The target is UPF0102 protein DCZ12_08750, from a Gammaproteobacteria bacterium.

Target sequence: MLKAKTTTIGKQAEKVALHYLTQQGLTLESQNFHSRWGEIDLIMRDHNATLIFVEVRSRKKSRYGNAASSVNITKQQKLIKTALVYLQKFKSPPNTRFDVIAIDHHTGDDLNAHIQWIQNAFESQG

Starting nanobody (VHH), numbered sequentially along the chain: DVQLVESGGGLVQAGGSLRVSCAASGRTSSIFIMGWFRQAPGKEREFVAAIMARRGITYYADSVKGRFTISRDSAKNTVYLQMNSLKPEDTAVYYCAAFVFVRSPGGRDSVLKLYWGQGTQVTVSS

Modelled complex:
């Protein structure tokens, strides 16, 4: 009960991201996939059957940073490990991609949320 | 395409050491991550270790951390898994895996494709 507020905010951000990605033509494959190393917020498919592992980030916009800031190395490692777990069940695994949905909120107003879709967010890190 | 060939598996007594190798050939310049999974009889394939090709950052499953070391020889496009302090629970087929950036259908975007080797048997006797 006391943690419902934090869970509600996190679920709202995922709903916003899912709606946005669906409008962009992606379909939901899995949501909140867990492994012992971490969790993937959304797993989407495009029309070419590419699996897209999505990290949803939501931050109050400030001078110190925003939601579009790069995912730190530790979080990237957890996402990669969890994606590898998800993929190991396929006899012939599909192509994959790691994306970030960054949702920045202006002070006190969710209606002014800015959504940035960062495709291939990890490509430069390899 | 990328081809992966494992070698170095065998029978070893508990407490012993073994090194397995995975040689990559083909379009190896686009390899993002190489690593190892293992599968014991009747169990699902599980993550063991991985290394980022360019950055050299390593990842380990908790069950092998401190006992196993992954390394890469970029000149030979070969990844090694040094397995020390082996336990009977480490008995499995060890599969080499690579995430490789490839162009998506349509040629505009890059995606990660997962390639698997044929596996090499490691048996740890007590």
């Amino acid at each position: 009960m006391l943690k419902a507020k934090t869970t509600t905010i996190g679920k709202q951000a995922e709903k916003v991201a899912l709606h946005y990605l669906t409008q962009q033509g992606l379909t939901l494959e899995s949501q909140n996939f867990h492994s012992r190393w971490g969790e993937i917020d959304l797993i989407m498919r495009d029309h070419n059957a590419t699996l897209i592992f999505v990290e949803v980030r939501s931050r109050k916009k400030s001078r110190y940073g925003n939601a579009a800031s790069s995912v730190n190395i530790t979080k990237q490692q957890k996402l990669i490990k969890t994606a590898l777990v998800y993929l190991q069940k396929f006899k012939s695994p599909p192509n994959t991609r790691f994306d970030v949905i960054a949702i920045d909120h202006h002070t006190g107003d969710d209606l002014n949320a800015h959504i940035q879709w960062i495709q291939n967010a990890f490509e430069s890190q390899g | 395409d990328v081809q992966l060939v494992e070698s170095g598996g065998g029978l070893v007594q508990a407490g012993g050491s073994l090194r397995v190798s995975c040689a990559a050939s083909g379009r190896t310049s686009s390899i993002f991550i190489m690593g190892w999974f293992r599968q014991a009889p009747g169990k699902e394939r599980e993550f063991v270790a991985a290394i980022m090709a360019r950055r050299g950052i390593t990842y380990y499953a908790d069950s092998v951390k401190g006992r196993f070391t992954i390394s890469r020889d970029s000149a030979k496009n070969t990844v090694y898994l040094q397995m020390n302090s082996l336990k009977p629970e480490d008995t499995a087929v060890y599969y080499c895996a690579a995430f490789v950036f490839v162009r998506s259908p349509g040629g505009r975007d890059s995606v990660l494709k997962l390639y698997w080797g044929q596996g090499t048997q490691v048996t740890v006797s007590s």

All structures and binding changes described here are computed by a model, not measured.

## Round 1: F101Y+S110R

Both mutations fall in the binder's CDR3, where F101 rests against target E123 and S110 makes a backbone hydrogen bond to target N120. Predicted binding is improved, and the double mutant becomes the incumbent.

Both contacts survive, and R110 adds packing and a salt bridge with E123. In the framework, binder F47 trades target W37 and K81 for a backbone hydrogen bond to Q88, and binder E46 loses its salt bridge with target R36. The new charge pair is a plausible source of the gain, though neither mutation is tested alone.

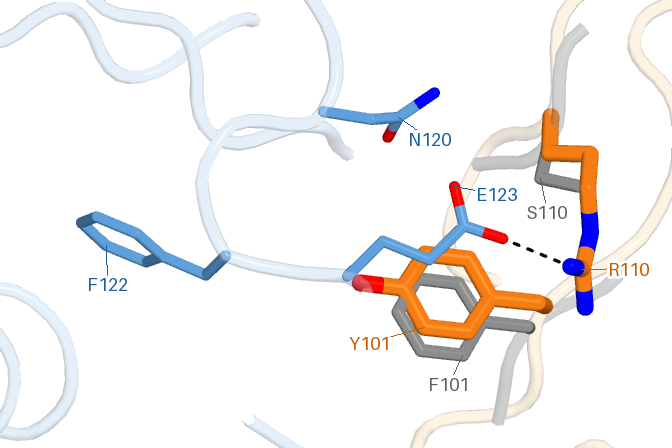
F101Y+S110R beside target N120, F122 and E123, with old side chains in gray, new ones in orange and target residues in blue. Throughout, dashed lines are the polar contacts of just the one model drawn; a bond that most other predictions lack is treated as absent in the text.

## Round 2: R110Y

Tyrosine replaces the new CDR3 arginine, which pairs with target E123 and has a backbone hydrogen bond to N120. The predicted effect is negative, so R110 stays.

The variant cannot be placed reliably on the target. Tyrosine has no positive charge to offer E123, so the result fits the idea that the salt bridge matters.

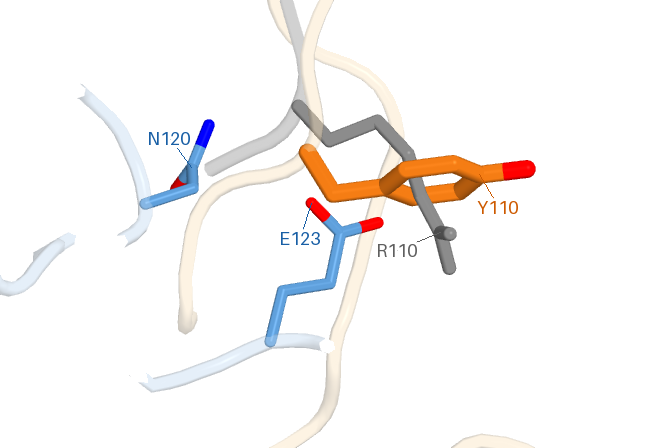
R110Y with target N120 and E123.

## Round 3: L114D

L114, late in CDR3, lies against target P93 and is changed to aspartate. Predicted binding is sharply reduced, and the incumbent keeps its leucine.

No dependable bound structure emerges. A proline ring offers a nonpolar surface, and covering it with a short, charged side chain probably costs both packing and hydration.

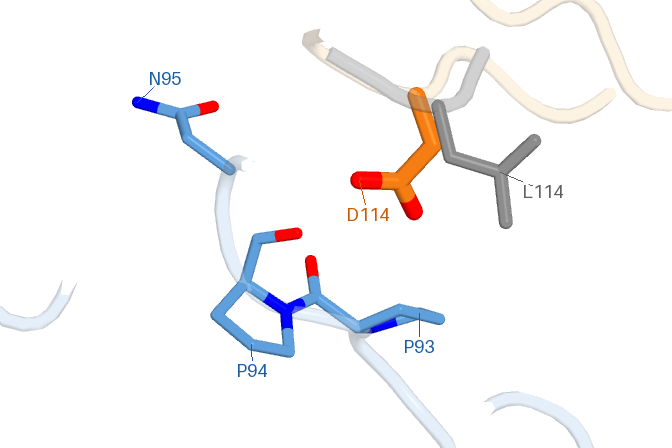
L114D near target P93, P94 and N95.

## Round 4: P105Q

In the incumbent, CDR3 residue P105 only grazes target N48. With glutamine there, predicted binding is essentially unchanged, and the mutation is not carried forward.

Q105 finds no consistent partner, while a few packing contacts come and go elsewhere. The position seems peripheral, and the loop apparently does not depend on proline's rigidity.

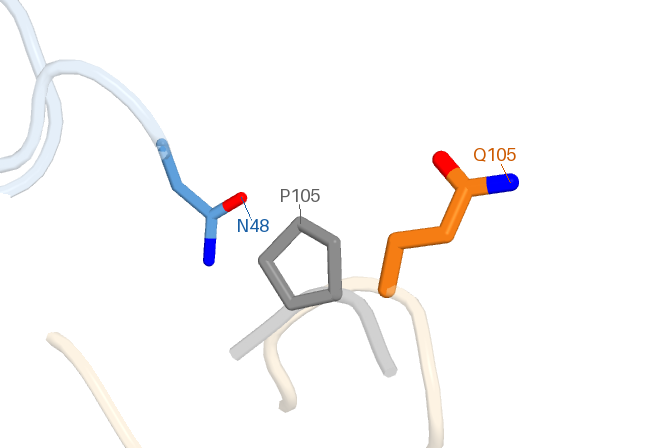
P105Q and target N48.

## Round 5: I33L+V111G

I33 in CDR1 touches target I80, while V111 in CDR3 sits against target T50 and N95. Together these mutations are expected to hurt, and both are dropped.

L33 now only brushes I80, and G111 has just faint contact with target T96, R97 and N120. Binder F47 also loses its hydrogen bond to target Q88. Glycine removes a side chain and loosens the backbone, and leucine branches differently from isoleucine, so poorer packing at either site could be responsible.

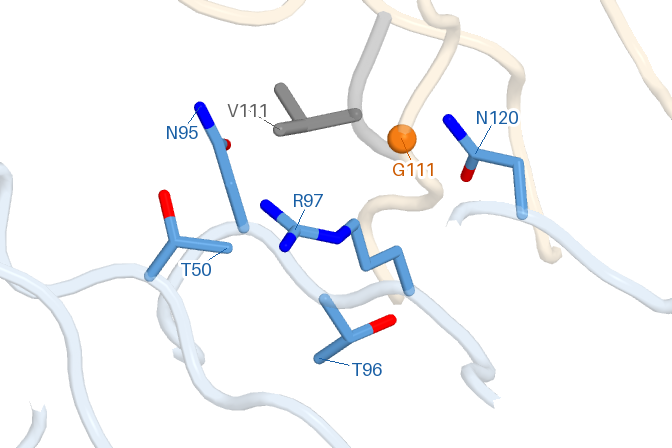
V111G among target T50, N95, T96, R97 and N120.

## Round 6: F32D+Y59R

Two aromatic residues become charged ones. F32 in CDR1 contacts target I80 and G126, and Y59 in CDR2 lies along the target helix at Q77, I80 and K81. The predicted effect is strongly negative, and the incumbent stands.

The model settles on no trustworthy arrangement. Both mutations take a ring away from hydrophobic I80, and arginine may also be repelled by K81, but their shares of the loss cannot be separated.

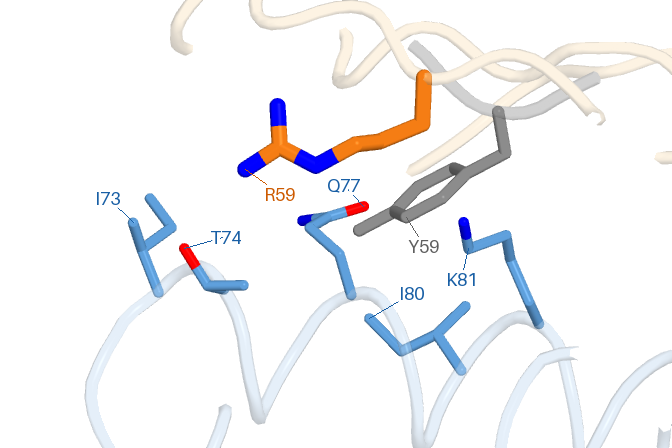
Y59R alongside target I73, T74, Q77, I80 and K81.

## Round 7: R54N

R54 in CDR2 leans on the target's terminal residue, G126, and the two share a hydrogen bond between their backbones. Asparagine leaves predicted binding about the same, so R54 is retained.

N54 gives up G126 and makes only a glancing contact with target S124, while binder F47 exchanges its bond to target Q88 for packing against W37. This suggests that the hold of position 54 on the target's tail contributes little.

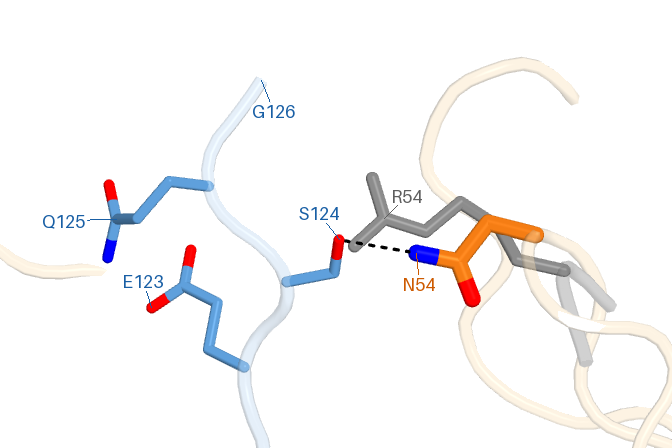
R54N near target E123, S124, Q125 and G126.

## Round 8: I57L

I57 in CDR2, which touches target I73 and Q77, is swapped for its isomer leucine. The predicted effect is neutral, and the incumbent keeps I57.

L57 still reaches I73 but loses Q77. Either aliphatic shape appears adequate at this end of the helix.

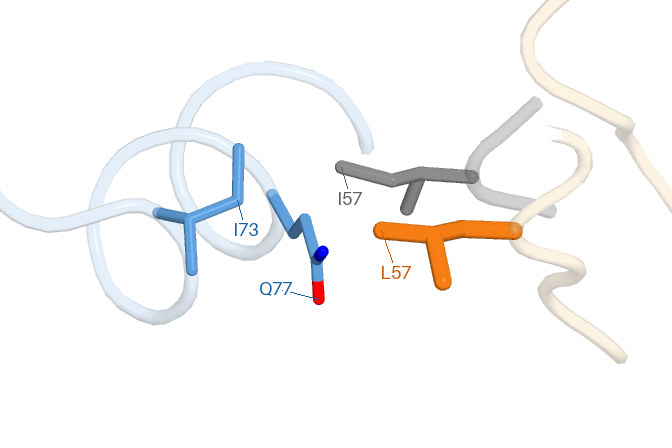
I57L with target I73 and Q77.

## Round 9: F32Y+L112A

F32 in CDR1 meets target I80 and G126. L112 in CDR3 packs against target F98 and forms a backbone-to-backbone hydrogen bond with T96, on a target strand. The pair is expected to hurt severely and is discarded.

The bound geometry is too uncertain to read. Alanine could in principle keep the backbone bond but is probably too short to cover F98, and the tyrosine hydroxyl may sit badly near I80. Either or both could explain the loss.

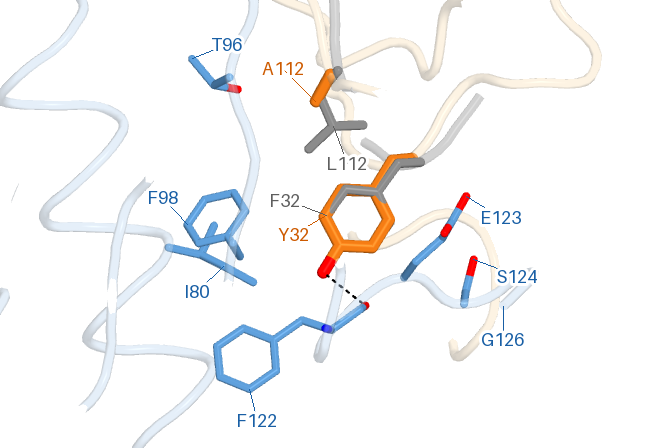
F32Y+L112A with target residues including I80, T96, F98 and G126.

## Round 10: I33R

Arginine takes the place of I33, a CDR1 contact with target I80. Predicted binding is greatly reduced, so isoleucine remains.

No convincing complex is obtained. The likely difficulty is fitting a long, charged side chain where a compact nonpolar one meets the helix, with positive target K81 close by.

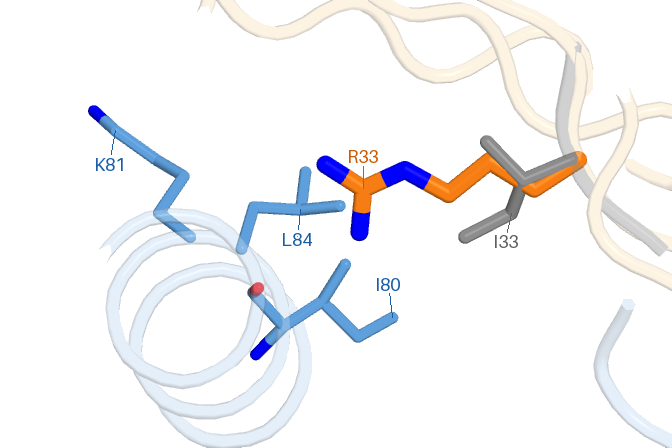
I33R laid onto the incumbent's pose, with target I80, K81 and L84.

## Round 11: F99R+Y101A

In CDR3, F99 covers target L84 and L87, and Y101 rests on target E123. This combination has a large negative predicted effect, and neither mutation is kept.

The new contacts cannot be assigned with confidence. Arginine is presumably a poor partner for two leucines, and alanine removes the ring beside E123, but this round does not show which matters more.

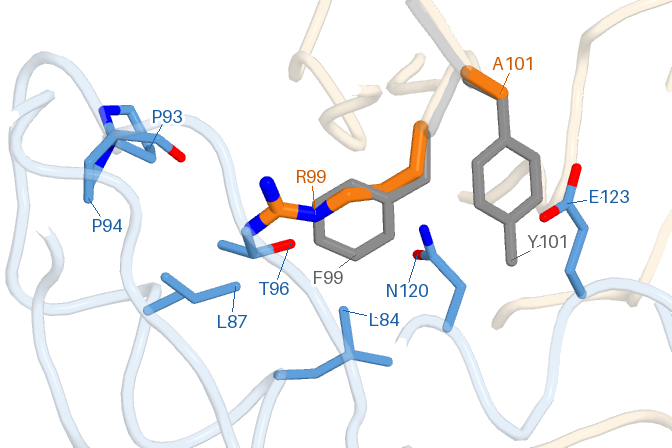
F99R+Y101A laid onto the incumbent's pose, with target residues including L84, L87 and E123.

## Round 12: M52R

M52 in CDR2 lies against target I80 and G126. Arginine here is expected to help, and this variant becomes the incumbent.

R52 preserves the I80 packing and adds hydrogen bonds to target Q76 and the backbone of G126. Binder R55 gains a hydrogen bond to the backbone of target Q125, while binder I57 loses target I73. Arginine's aliphatic stem probably stands in for methionine while its tip reaches polar partners, which may be what the same residue lacks at position 33.

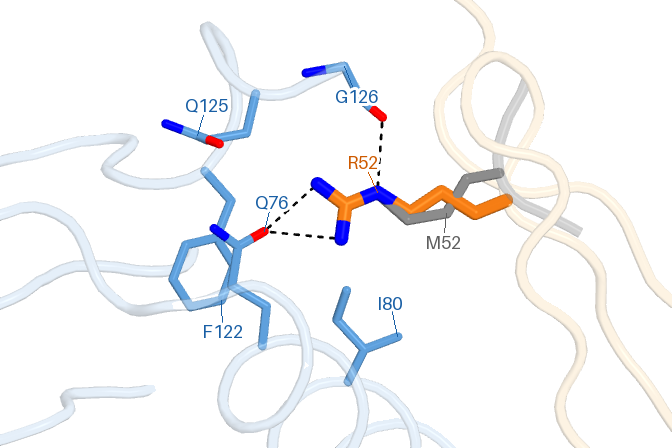
M52R with target Q76, I80, F122, Q125 and G126.

## Round 13: Y101L

CDR3 residue Y101, still packed against target E123, is changed on its own to leucine. Predicted binding is reduced by a wide margin, and Y101 stays.

L101 makes no lasting contact with the target. Hydrophobicity alone seems insufficient here, perhaps because a branched side chain lacks the reach and flat face of a ring.

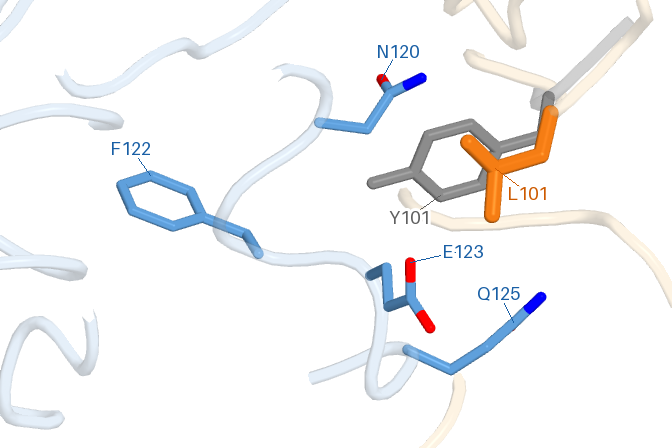
Y101L beside target N120, F122, E123 and Q125.

## Round 14: Y101S

The same tyrosine on target E123 now becomes a small, polar serine. The predicted effect is negative, though less so than with leucine, and the incumbent is kept.

S101 hydrogen-bonds to E123, but the ring packing is gone and binder R110 loses its salt bridge to that residue. Binder D62 also shifts from target W37 to R36. The hydrogen bond may compensate in part, while the ring may both cover E123 and help align it with R110.

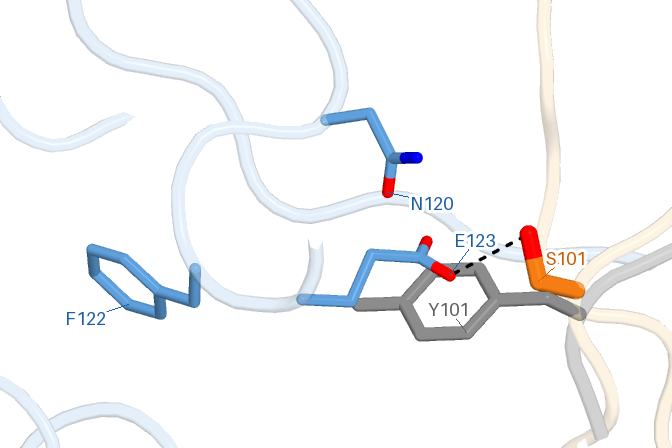
Y101S beside target N120, F122 and E123.

## Round 15: D109E

D109 in CDR3 lightly touches target R97 and Q119, and glutamate lengthens it by one methylene without altering its charge. Predicted binding is improved, so E109 joins the incumbent.

E109 only skims Q119 and forms no new salt bridge or hydrogen bond with the target. The contacts do not explain the gain.

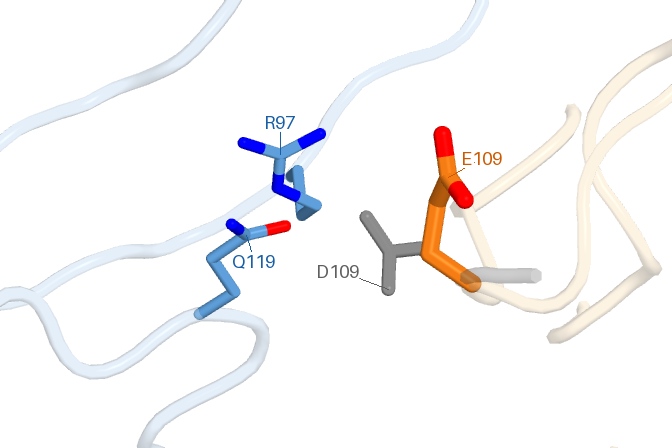
D109E with target R97 and Q119.

## The resulting design and what the target favors

The best design carries M52R+F101Y+D109E+S110R. Its predicted binding is greatly improved over the start, and its modelled interface is of moderate confidence.

Final sequence: DVQLVESGGGLVQAGGSLRVSCAASGRTSSIFIMGWFRQAPGKEREFVAAIRARRGITYYADSVKGRFTISRDSAKNTVYLQMNSLKPEDTAVYYCAAFVYVRSPGGRERVLKLYWGQGTQVTVSS

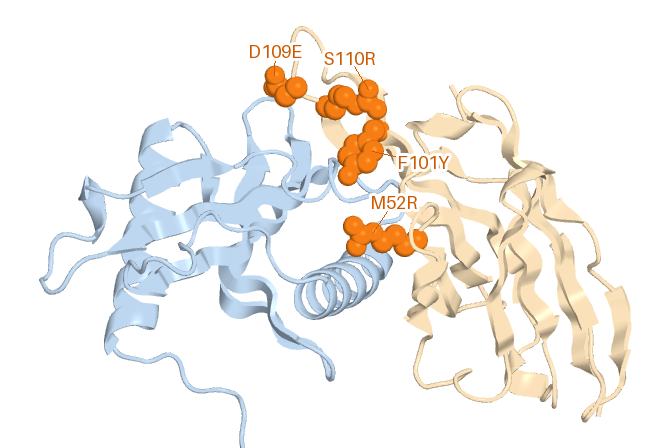
The whole final complex, with the target in pale blue, the binder in pale orange and the side chains that differ from the start as orange spheres.

The predictions favor nonpolar and aromatic cover for the target helix bearing I80, L84 and L87, supplied by binder F32, I33, Y59 and F99. They also favor aliphatic side chains late in CDR3: V111 on target T50 and N95, L112 on F98 with its backbone bonded to T96, and L114 on P93. Of these binder positions, only 33 and 114 are mutated alone, so the case for the others rests on contacts and paired mutations.

Positive charge is favored where it has a specific partner: binder R52 reaching target Q76 and G126, and binder R110 pairing with target E123, alongside an aromatic ring at binder position 101. Glutamate is preferred to aspartate at binder position 109, for unclear reasons. Binder positions 54, 57 and 105 each tolerate the one substitution tried, without benefit.

The predictions argue against arginine at binder position 33, aspartate at 114, tyrosine at 110, and leucine or serine at 101. More tentatively, they disfavor charges in place of the rings at 32, 59 and 99, and shrinking the side chains at 111 and 112.